# Interface mutations in a minibinder against a four-helix bundle protein

The target is a four-helix bundle protein from the Bacteroidota/Chlorobiota group: MANELEDRLFNFSIRIIGGVRKLPNEKEYKVIAYQLIKSATSVGANYQEAQGAVSQADFTNKIGLCLKEIRETNYWIRIIIAIYHNEKTDWETLKQESNELKNILASIYNKMKLKK

The starting design is a 90-residue minibinder: NLPRKRSAFSKARSKYGVEEGSAKYGLVELEENQKKLKDGGGKNEKKLKADVKKAAKNLKAALKEKLKALKKLLKERKLFEKEEEKAAAQ

Modelled complex:
Amino acid sequence: MANELEDRLFNFSIRIIGGVRKLPNEKEYKVIAYQLIKSATSVGANYQEAQGAVSQADFTNKIGLCLKEIRETNYWIRIIIAIYHNEKTDWETLKQESNELKNILASIYNKMKLKK
Amino acid sequence: NLPRKRSAFSKARSKYGVEEGSAKYGLVELEENQKKLKDGGGKNEKKLKADVKKAAKNLKAALKEKLKALKKLLKERKLFEKEEEKAAAQ
Repeated sequence: MANELEDRLFNFSIRIIGGVRKLPNEKEYKVIAYQLIKSATSVGANYQEAQGAVSQADFTNKIGLCLKEIRETNYWIRIIIAIYHNEKTDWETLKQESNELKNILASIYNKMKLKK
Repeated sequence: NLPRKRSAFSKARSKYGVEEGSAKYGLVELEENQKKLKDGGGKNEKKLKADVKKAAKNLKAALKEKLKALKKLLKERKLFEKEEEKAAAQ
């Protein structure tokens, strides 16, 4: 419970990898899969780095990077939904989770910016 | 019902995540200001002490909000799990 968001981001990355494994072995899917895994796992990695931040500015920068990556992740998921017609519920669920994570990270980020 | 309880649990998880992040930022703020006071060697001591006091107050408030969100999350998790058990028994 003490690391709720950290665990949630980790689990999200695992679910993305699982979903990507089901995609067709075709060139356009390989490119999208690479970008999606990279951005999705980077959200959690940057959040981990924020836990060791040495200043308020450092913490804020790392959360900003999380926001950048989760927005990119959402974009790739939306592309998959548009072109891939299988596992629709699974991909819609991943899209919804990416939106919730984005909103959480945006809320944290905005609180930090407004405190100044 | 199960969809309603799932939604309430999800909302509580999201709220706790926000408050957890805010509290972590508050801890960084306090530690940064404590270091500035220690490293200052007495210069601007009055201002730096005031900054530490303000950071401590901010952290205390953030921890209070985190505790409130945690209590809500534990309650909503319990209610969702109970509803899940009821659905599984049917």

The binder's first helix lies across three parts of the target: the N-terminal stretch from Met1 to Arg8, the region from Gln51 to Phe59, and a helical face from Glu100 to Lys115. Its second helix reaches target Met1. All structures and changes in binding described here are predicted, not measured.

Each variant is made from the best design so far and compared with it. Mutations always refer to the binder.

## p.Ser10Tyr

Binder Ser10 hydrogen-bonds to target Glu100. With tyrosine there, the variant ranks far lower and has no reliably modelled binding mode. The ring may be too bulky for a spot that suits a small hydroxyl.

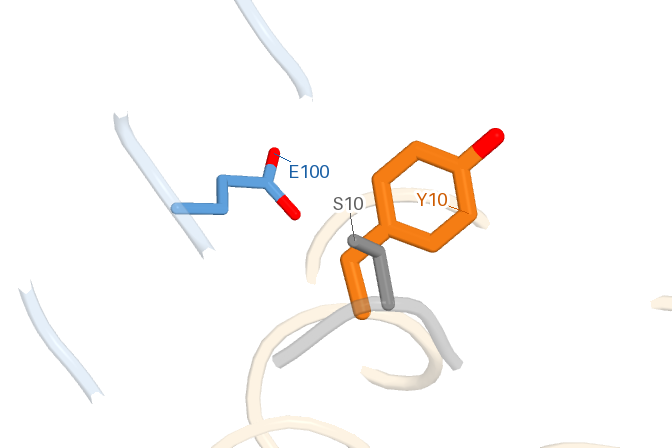
p.Ser10Tyr beside target Glu100, with the old side chain gray, the new one orange and target residues blue. Dashes in these pictures mark polar contacts in a single prediction; the description keeps to bonds found in a majority of the models.

## p.Ser14Asn

Binder Ser14 rests against target Ile104. The asparagine variant is predicted to bind far better and is carried forward. Asn14 keeps that contact and adds a hydrogen bond to target Arg8, probably because its amide reaches farther than serine's hydroxyl.

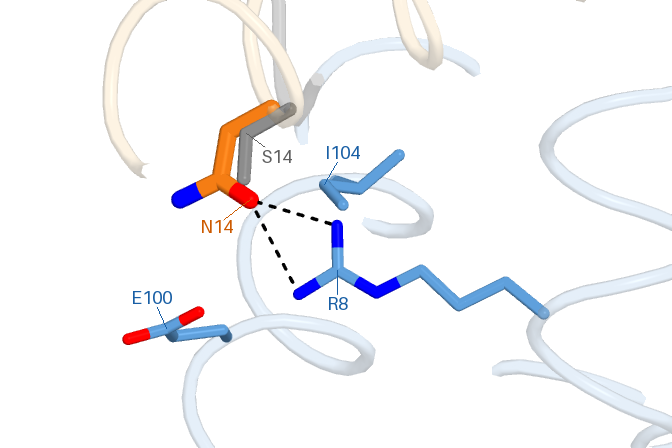
p.Ser14Asn with target Arg8, Glu100 and Ile104.

## p.Tyr16Phe

Binder Tyr16 lies against target Met1 and Glu4, hydrogen-bonding to the Met1 backbone. Phenylalanine ranks about the same, so tyrosine stays. The ring keeps both contacts without the bond, suggesting that the hydroxyl adds little.

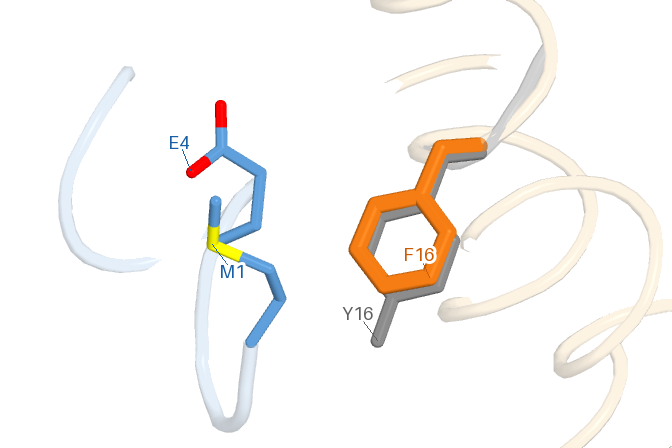
p.Tyr16Phe with target Met1 and Glu4.

## p.Arg13Asp

Binder Arg13 forms a salt bridge with target Glu4 and leans on target Arg8 despite their shared charge. The calculation strongly disfavors aspartate and yields no dependable complex. Reversing the charge plausibly turns attraction to Glu4 into repulsion.

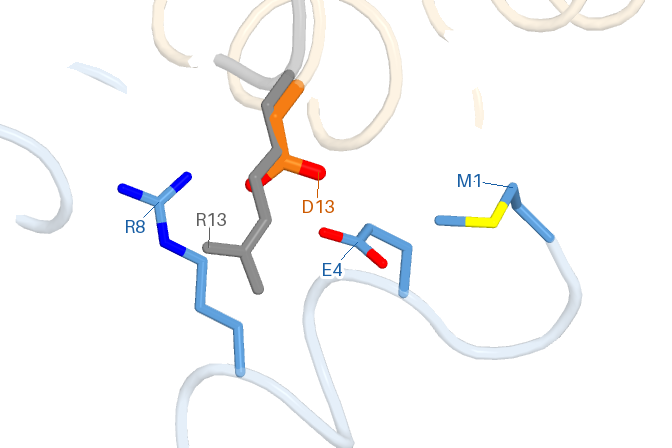
p.Arg13Asp laid onto the earlier design's pose, with target Met1, Glu4 and Arg8.

## p.Val28Met

Binder Val28 touches Ser55 in a target loop. Methionine underperforms in silico by a wide margin, although it also reaches target Ala53 and Phe59. The contacts do not explain the loss, though a longer side chain may fit awkwardly against the loop.

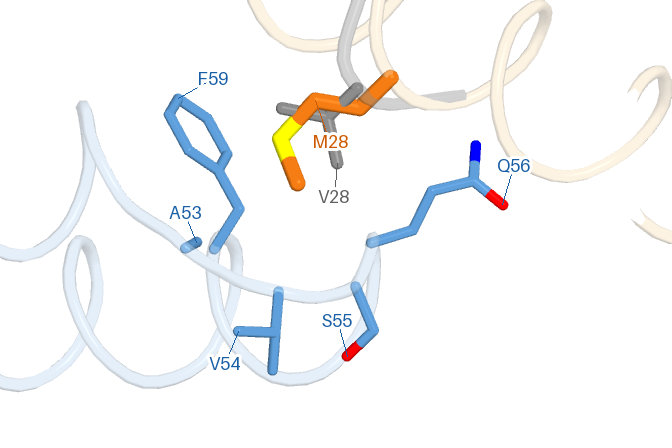
p.Val28Met with target Ala53, Ser55 and Phe59.

## p.Asn14Asp/p.Val28Ile

Binder Asn14 meets target Arg8 and Ile104, while binder Val28 meets target Ser55. The pair is predicted to bind worse. Asp14 makes a salt bridge with Arg8 but sits near the target's negative Glu100, and Ile28 spreads onto target Gln56 and Phe59. Repulsion, extra bulk or both could be responsible.

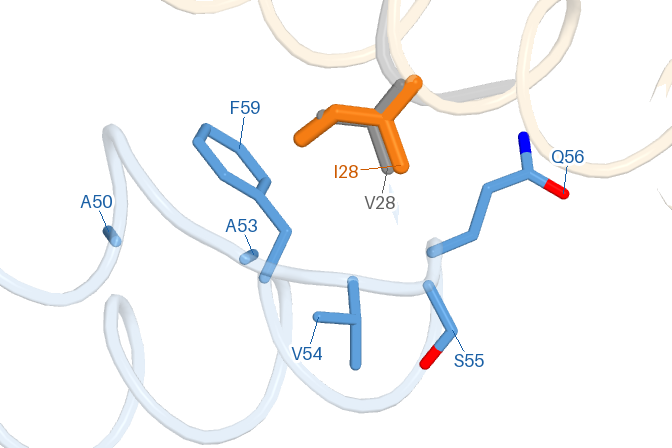
p.Val28Ile with target Ser55, Gln56 and Phe59.

## p.Tyr16Phe/p.Gly21Ala

Binder Tyr16 contacts target Met1 and Glu4, and binder Gly21 only grazes target Tyr47, Phe59 and Ile108. The ranking is essentially unchanged, and neither mutation is kept. Phe16 retains only Glu4, while Ala21 settles against Ile108. A methyl group appears tolerable at position 21, at least in this pairing.

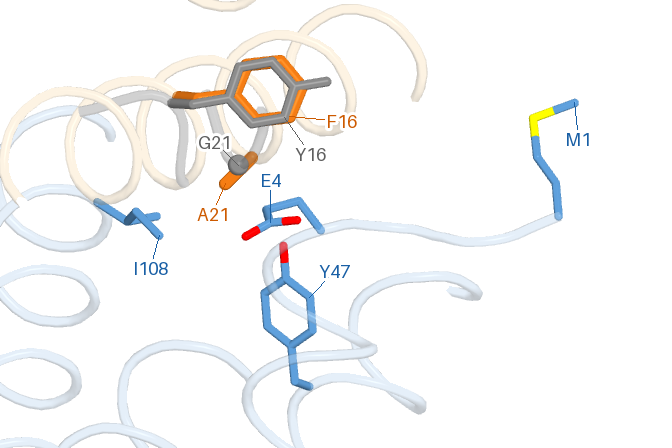
p.Tyr16Phe/p.Gly21Ala with target Met1, Glu4, Tyr47 and Ile108.

## p.Glu20Arg/p.Leu74Gln

Binder Glu20 hydrogen-bonds to the backbone of target Asn3, Glu4 and Leu5. Leu74, on the binder's second helix, brushes target Met1. This variant ranks far lower and cannot be placed with confidence. A carboxylate suits the exposed backbone NH groups at the start of a helix, and arginine cannot accept their hydrogen bonds. That is a plausible cause, but the two mutations are not separated.

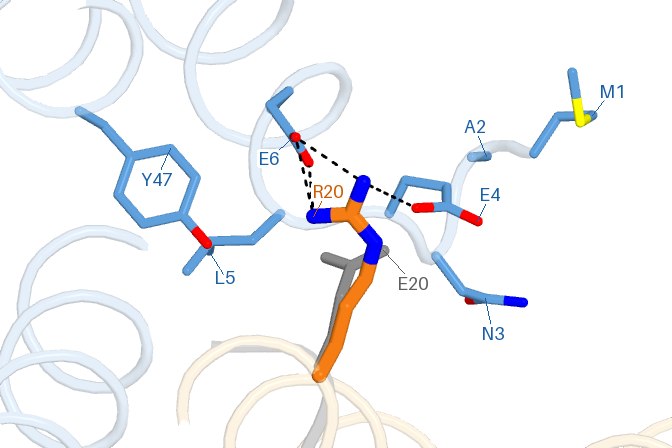
p.Glu20Arg with target Asn3, Glu4 and Leu5.

## p.Gly17Tyr

Binder Gly17 makes only faint contact with target Leu5, Ile104 and Ile108. Tyrosine is disfavored by the calculation. It bonds to the target Asn3 backbone and presses on target Glu4, Leu5, Arg8 and Ile104, but binder Arg13 loses its salt bridge and binder Asn14 its hydrogen bond. The ring seems to gain contacts at its neighbors' expense.

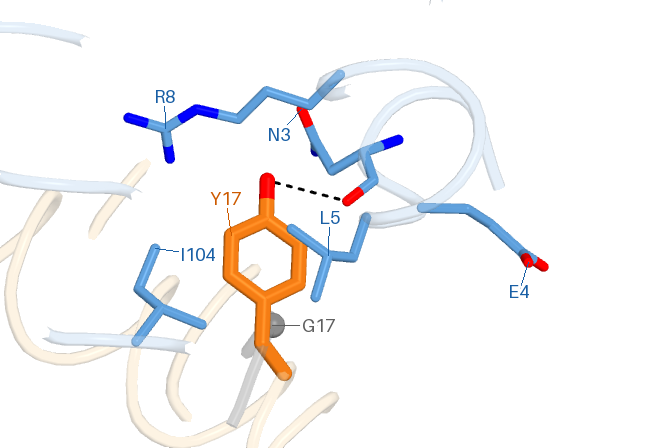
p.Gly17Tyr with target Asn3, Glu4, Leu5, Arg8 and Ile104.

## p.Ser22Ile/p.Leu27Arg

Binder Ser22 scarcely reaches target Lys111, and binder Leu27 has no consistent target partner. The variant outperforms the best design so far in silico, and both mutations are carried forward with Asn14. Ile22 now lies against Lys111, although binder Glu19 loses its salt bridge to that lysine. Arg27 makes no lasting contact. Isoleucine may suit the lysine's hydrocarbon stem and arginine an exposed position, but neither can be credited alone.

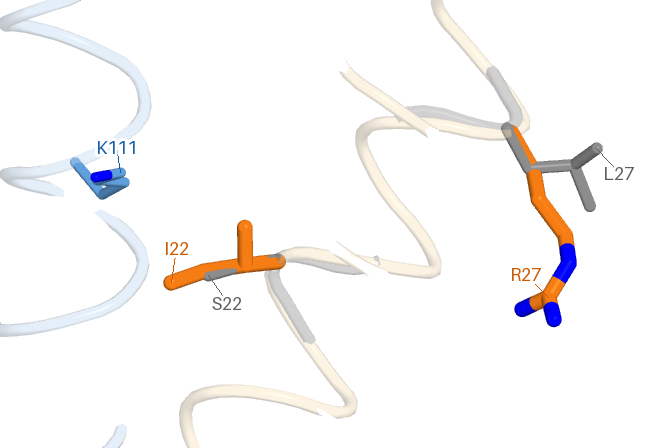
p.Ser22Ile/p.Leu27Arg with target Lys111.

## p.Val18Phe/p.Val28Leu

Binder Val18 sits on target Ile104 and Ser107, and binder Val28 on target Ser55. Together these mutations rank lower. Phe18 trades Ile104 for target Ile108, while Leu28 adds target Ala53, Gln56 and Phe59. Either larger side chain might disturb how the helix is seated.

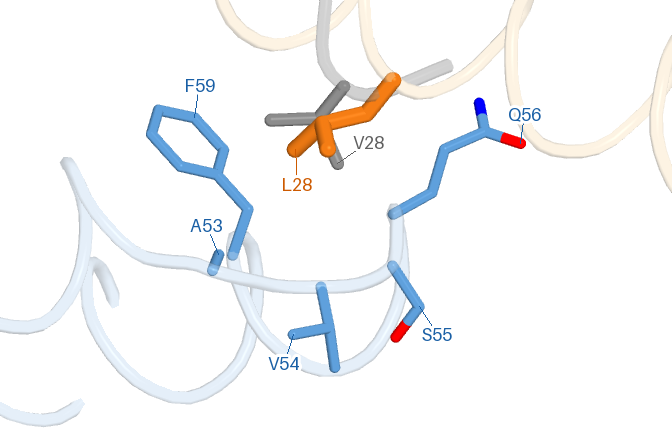
p.Val28Leu with target Ala53, Ser55, Gln56 and Phe59.

## p.Asn14Arg/p.Tyr25Val

Binder Asn14 bonds to target Arg8. Binder Tyr25 bonds to target Gln56 and nestles against target Phe59, Met112 and Lys115. Predicted binding is far worse, and no trustworthy arrangement emerges. Arginine could repel Arg8, and valine lacks tyrosine's ring and hydroxyl, so either could account for the drop.

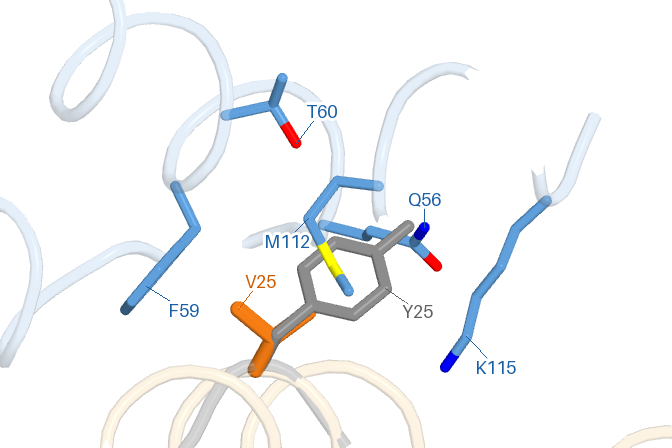
p.Tyr25Val with target Gln56, Phe59, Met112 and Lys115.

## p.Glu20Ile/p.Gly21Trp

Binder Glu20 holds the target backbone from Asn3 to Leu5, while binder Gly21 skims target Tyr47, Phe59 and Ile108. The variant is heavily disfavored by the calculation, and its placement is uncertain. Isoleucine cannot make glutamate's hydrogen bonds, and tryptophan may not fit, but their separate effects are unknown.

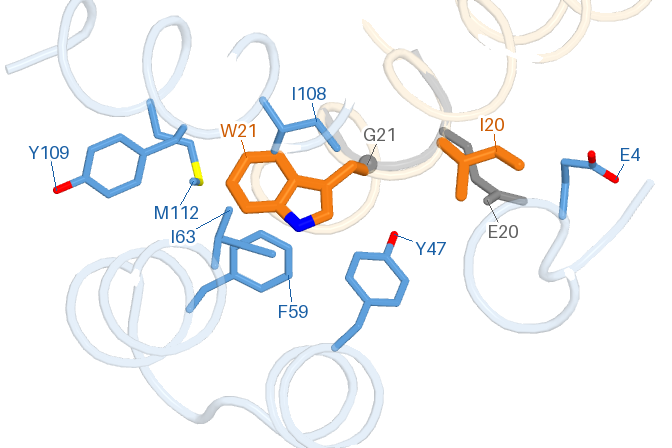
p.Glu20Ile/p.Gly21Trp laid onto the earlier design's pose, with target Glu4, Tyr47, Phe59 and Ile108.

## p.Asn14Trp

Binder Asn14 spans target Arg8 and Ile104. Tryptophan underperforms in silico. It keeps Ile104, touches target Asn103 and hydrogen-bonds to target Ser107 instead of Arg8. Meanwhile, binder Arg13 loses its bridge to target Glu4, and binder Tyr16 leaves target Met1. The looser hold on the target's N-terminal stretch likely outweighs the gains.

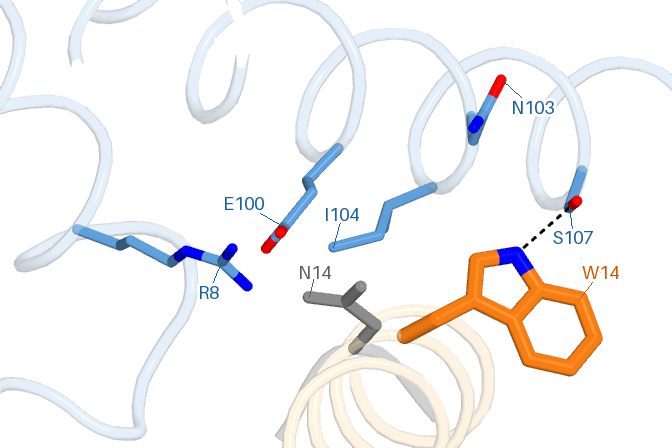
p.Asn14Trp with target Arg8, Asn103, Ile104 and Ser107.

## p.Lys24Thr

Binder Lys24 hydrogen-bonds to target Asn3 and Gln51 and touches target Phe59. Threonine comes out about level and is not adopted. It preserves the Gln51 bond and the Phe59 contact, which may be most of what this position contributes.

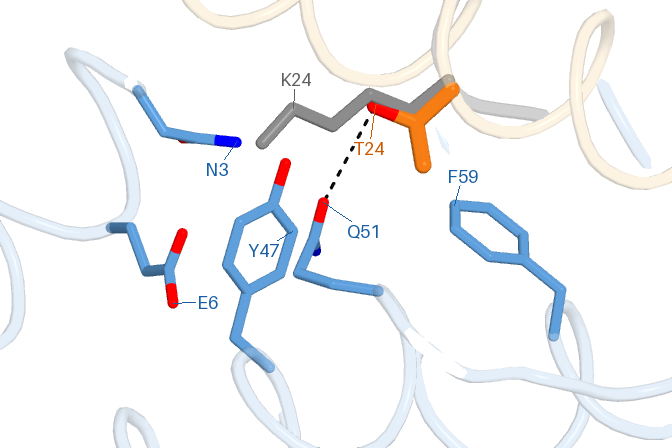
p.Lys24Thr with target Asn3, Gln51 and Phe59.

## p.Tyr16Phe/p.Ile22Asp

Binder Tyr16 covers target Met1 and Glu4, and binder Ile22 rests on target Lys111. This combination is predicted to bind worse. Phe16 keeps its packing, and Asp22 still touches Lys111 while gaining a salt bridge to target Lys115. Since p.Tyr16Phe alone is neutral in an earlier background, suspicion falls on position 22, where an exposed ion pair may not replace nonpolar packing.

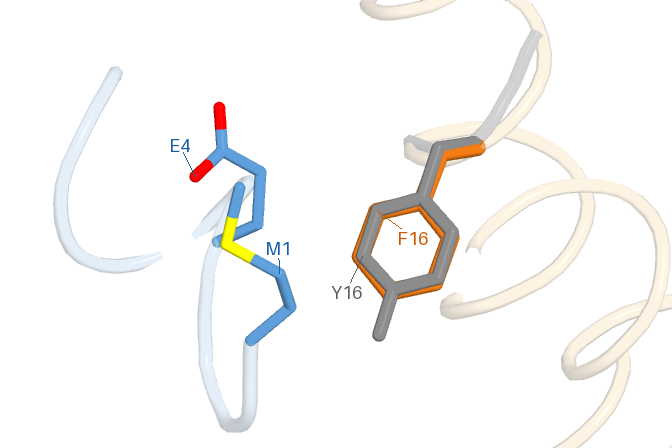
p.Tyr16Phe beside target Met1 and Glu4.

## p.Glu29Gln

Binder Glu29 touches target Gln56 and forms a salt bridge with target Lys115. The calculation finds little difference with glutamine, so glutamate remains. Gln29 hydrogen-bonds to Gln56, which may offset the lost bridge.

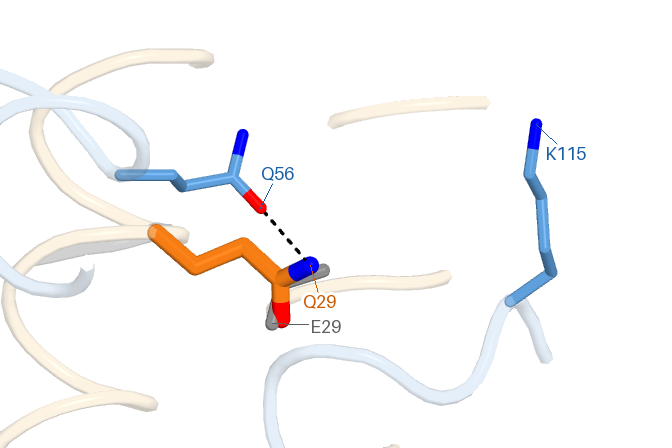
p.Glu29Gln with target Gln56 and Lys115.

## p.Arg13Asn

Binder Arg13 pairs with target Glu4 and lies along target Arg8. Asparagine ranks lower. It hardly reaches target Asn3 and Arg8, and binder Tyr16 loses its hold on target Met1 and Glu4. Taken with the aspartate result, this suggests that arginine's reach and positive charge both help.

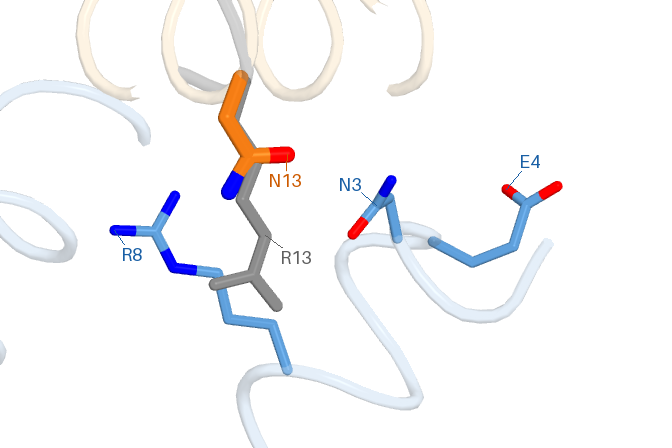
p.Arg13Asn with target Asn3, Glu4 and Arg8.

## The final design: p.Ser14Asn/p.Ser22Ile/p.Leu27Arg

The best design overall carries these three mutations and is predicted to bind far better than the start, with a confidently modelled interface: NLPRKRSAFSKARNKYGVEEGIAKYGRVELEENQKKLKDGGGKNEKKLKADVKKAAKNLKAALKEKLKALKKLLKERKLFEKEEEKAAAQ

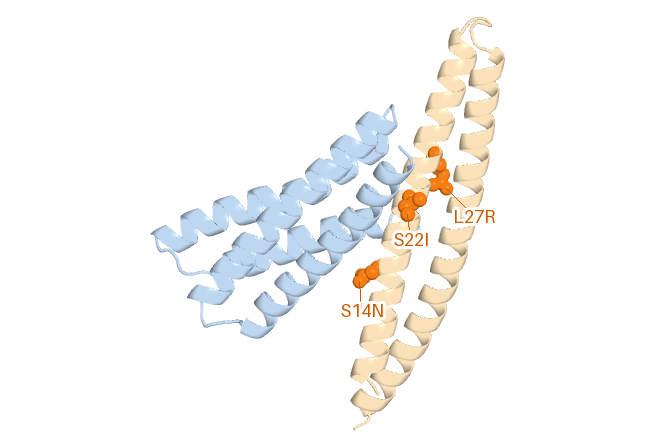
The final complex, with the target pale blue, the binder pale orange and side chains that differ from the start as orange spheres.

## What this target wants from a binder

The predictions favor a first helix that makes specific polar contacts near the target's N-terminus. The clearest cases are binder Arg13, a long cation for target Glu4, and binder Asn14, a compact amide for target Arg8. Binder Glu20, a carboxylate against the target backbone, and binder Tyr25, an aromatic against target Phe59 and Met112, also look important, though that evidence comes from paired mutations.

Pairs likewise support valine at binder position 18, and isoleucine at 22 together with arginine at 27. Valine is the preferred residue at 28. There is more freedom at binder positions 16, 24 and 29, where phenylalanine, threonine and glutamine, respectively, change little.

The calculation disfavors large aromatics at binder positions 10, 14 and 17, an acid at 13, and methionine at 28. Several lower-ranked variants touch more of the target than their parent does, so a new contact should be weighed against the ones it displaces.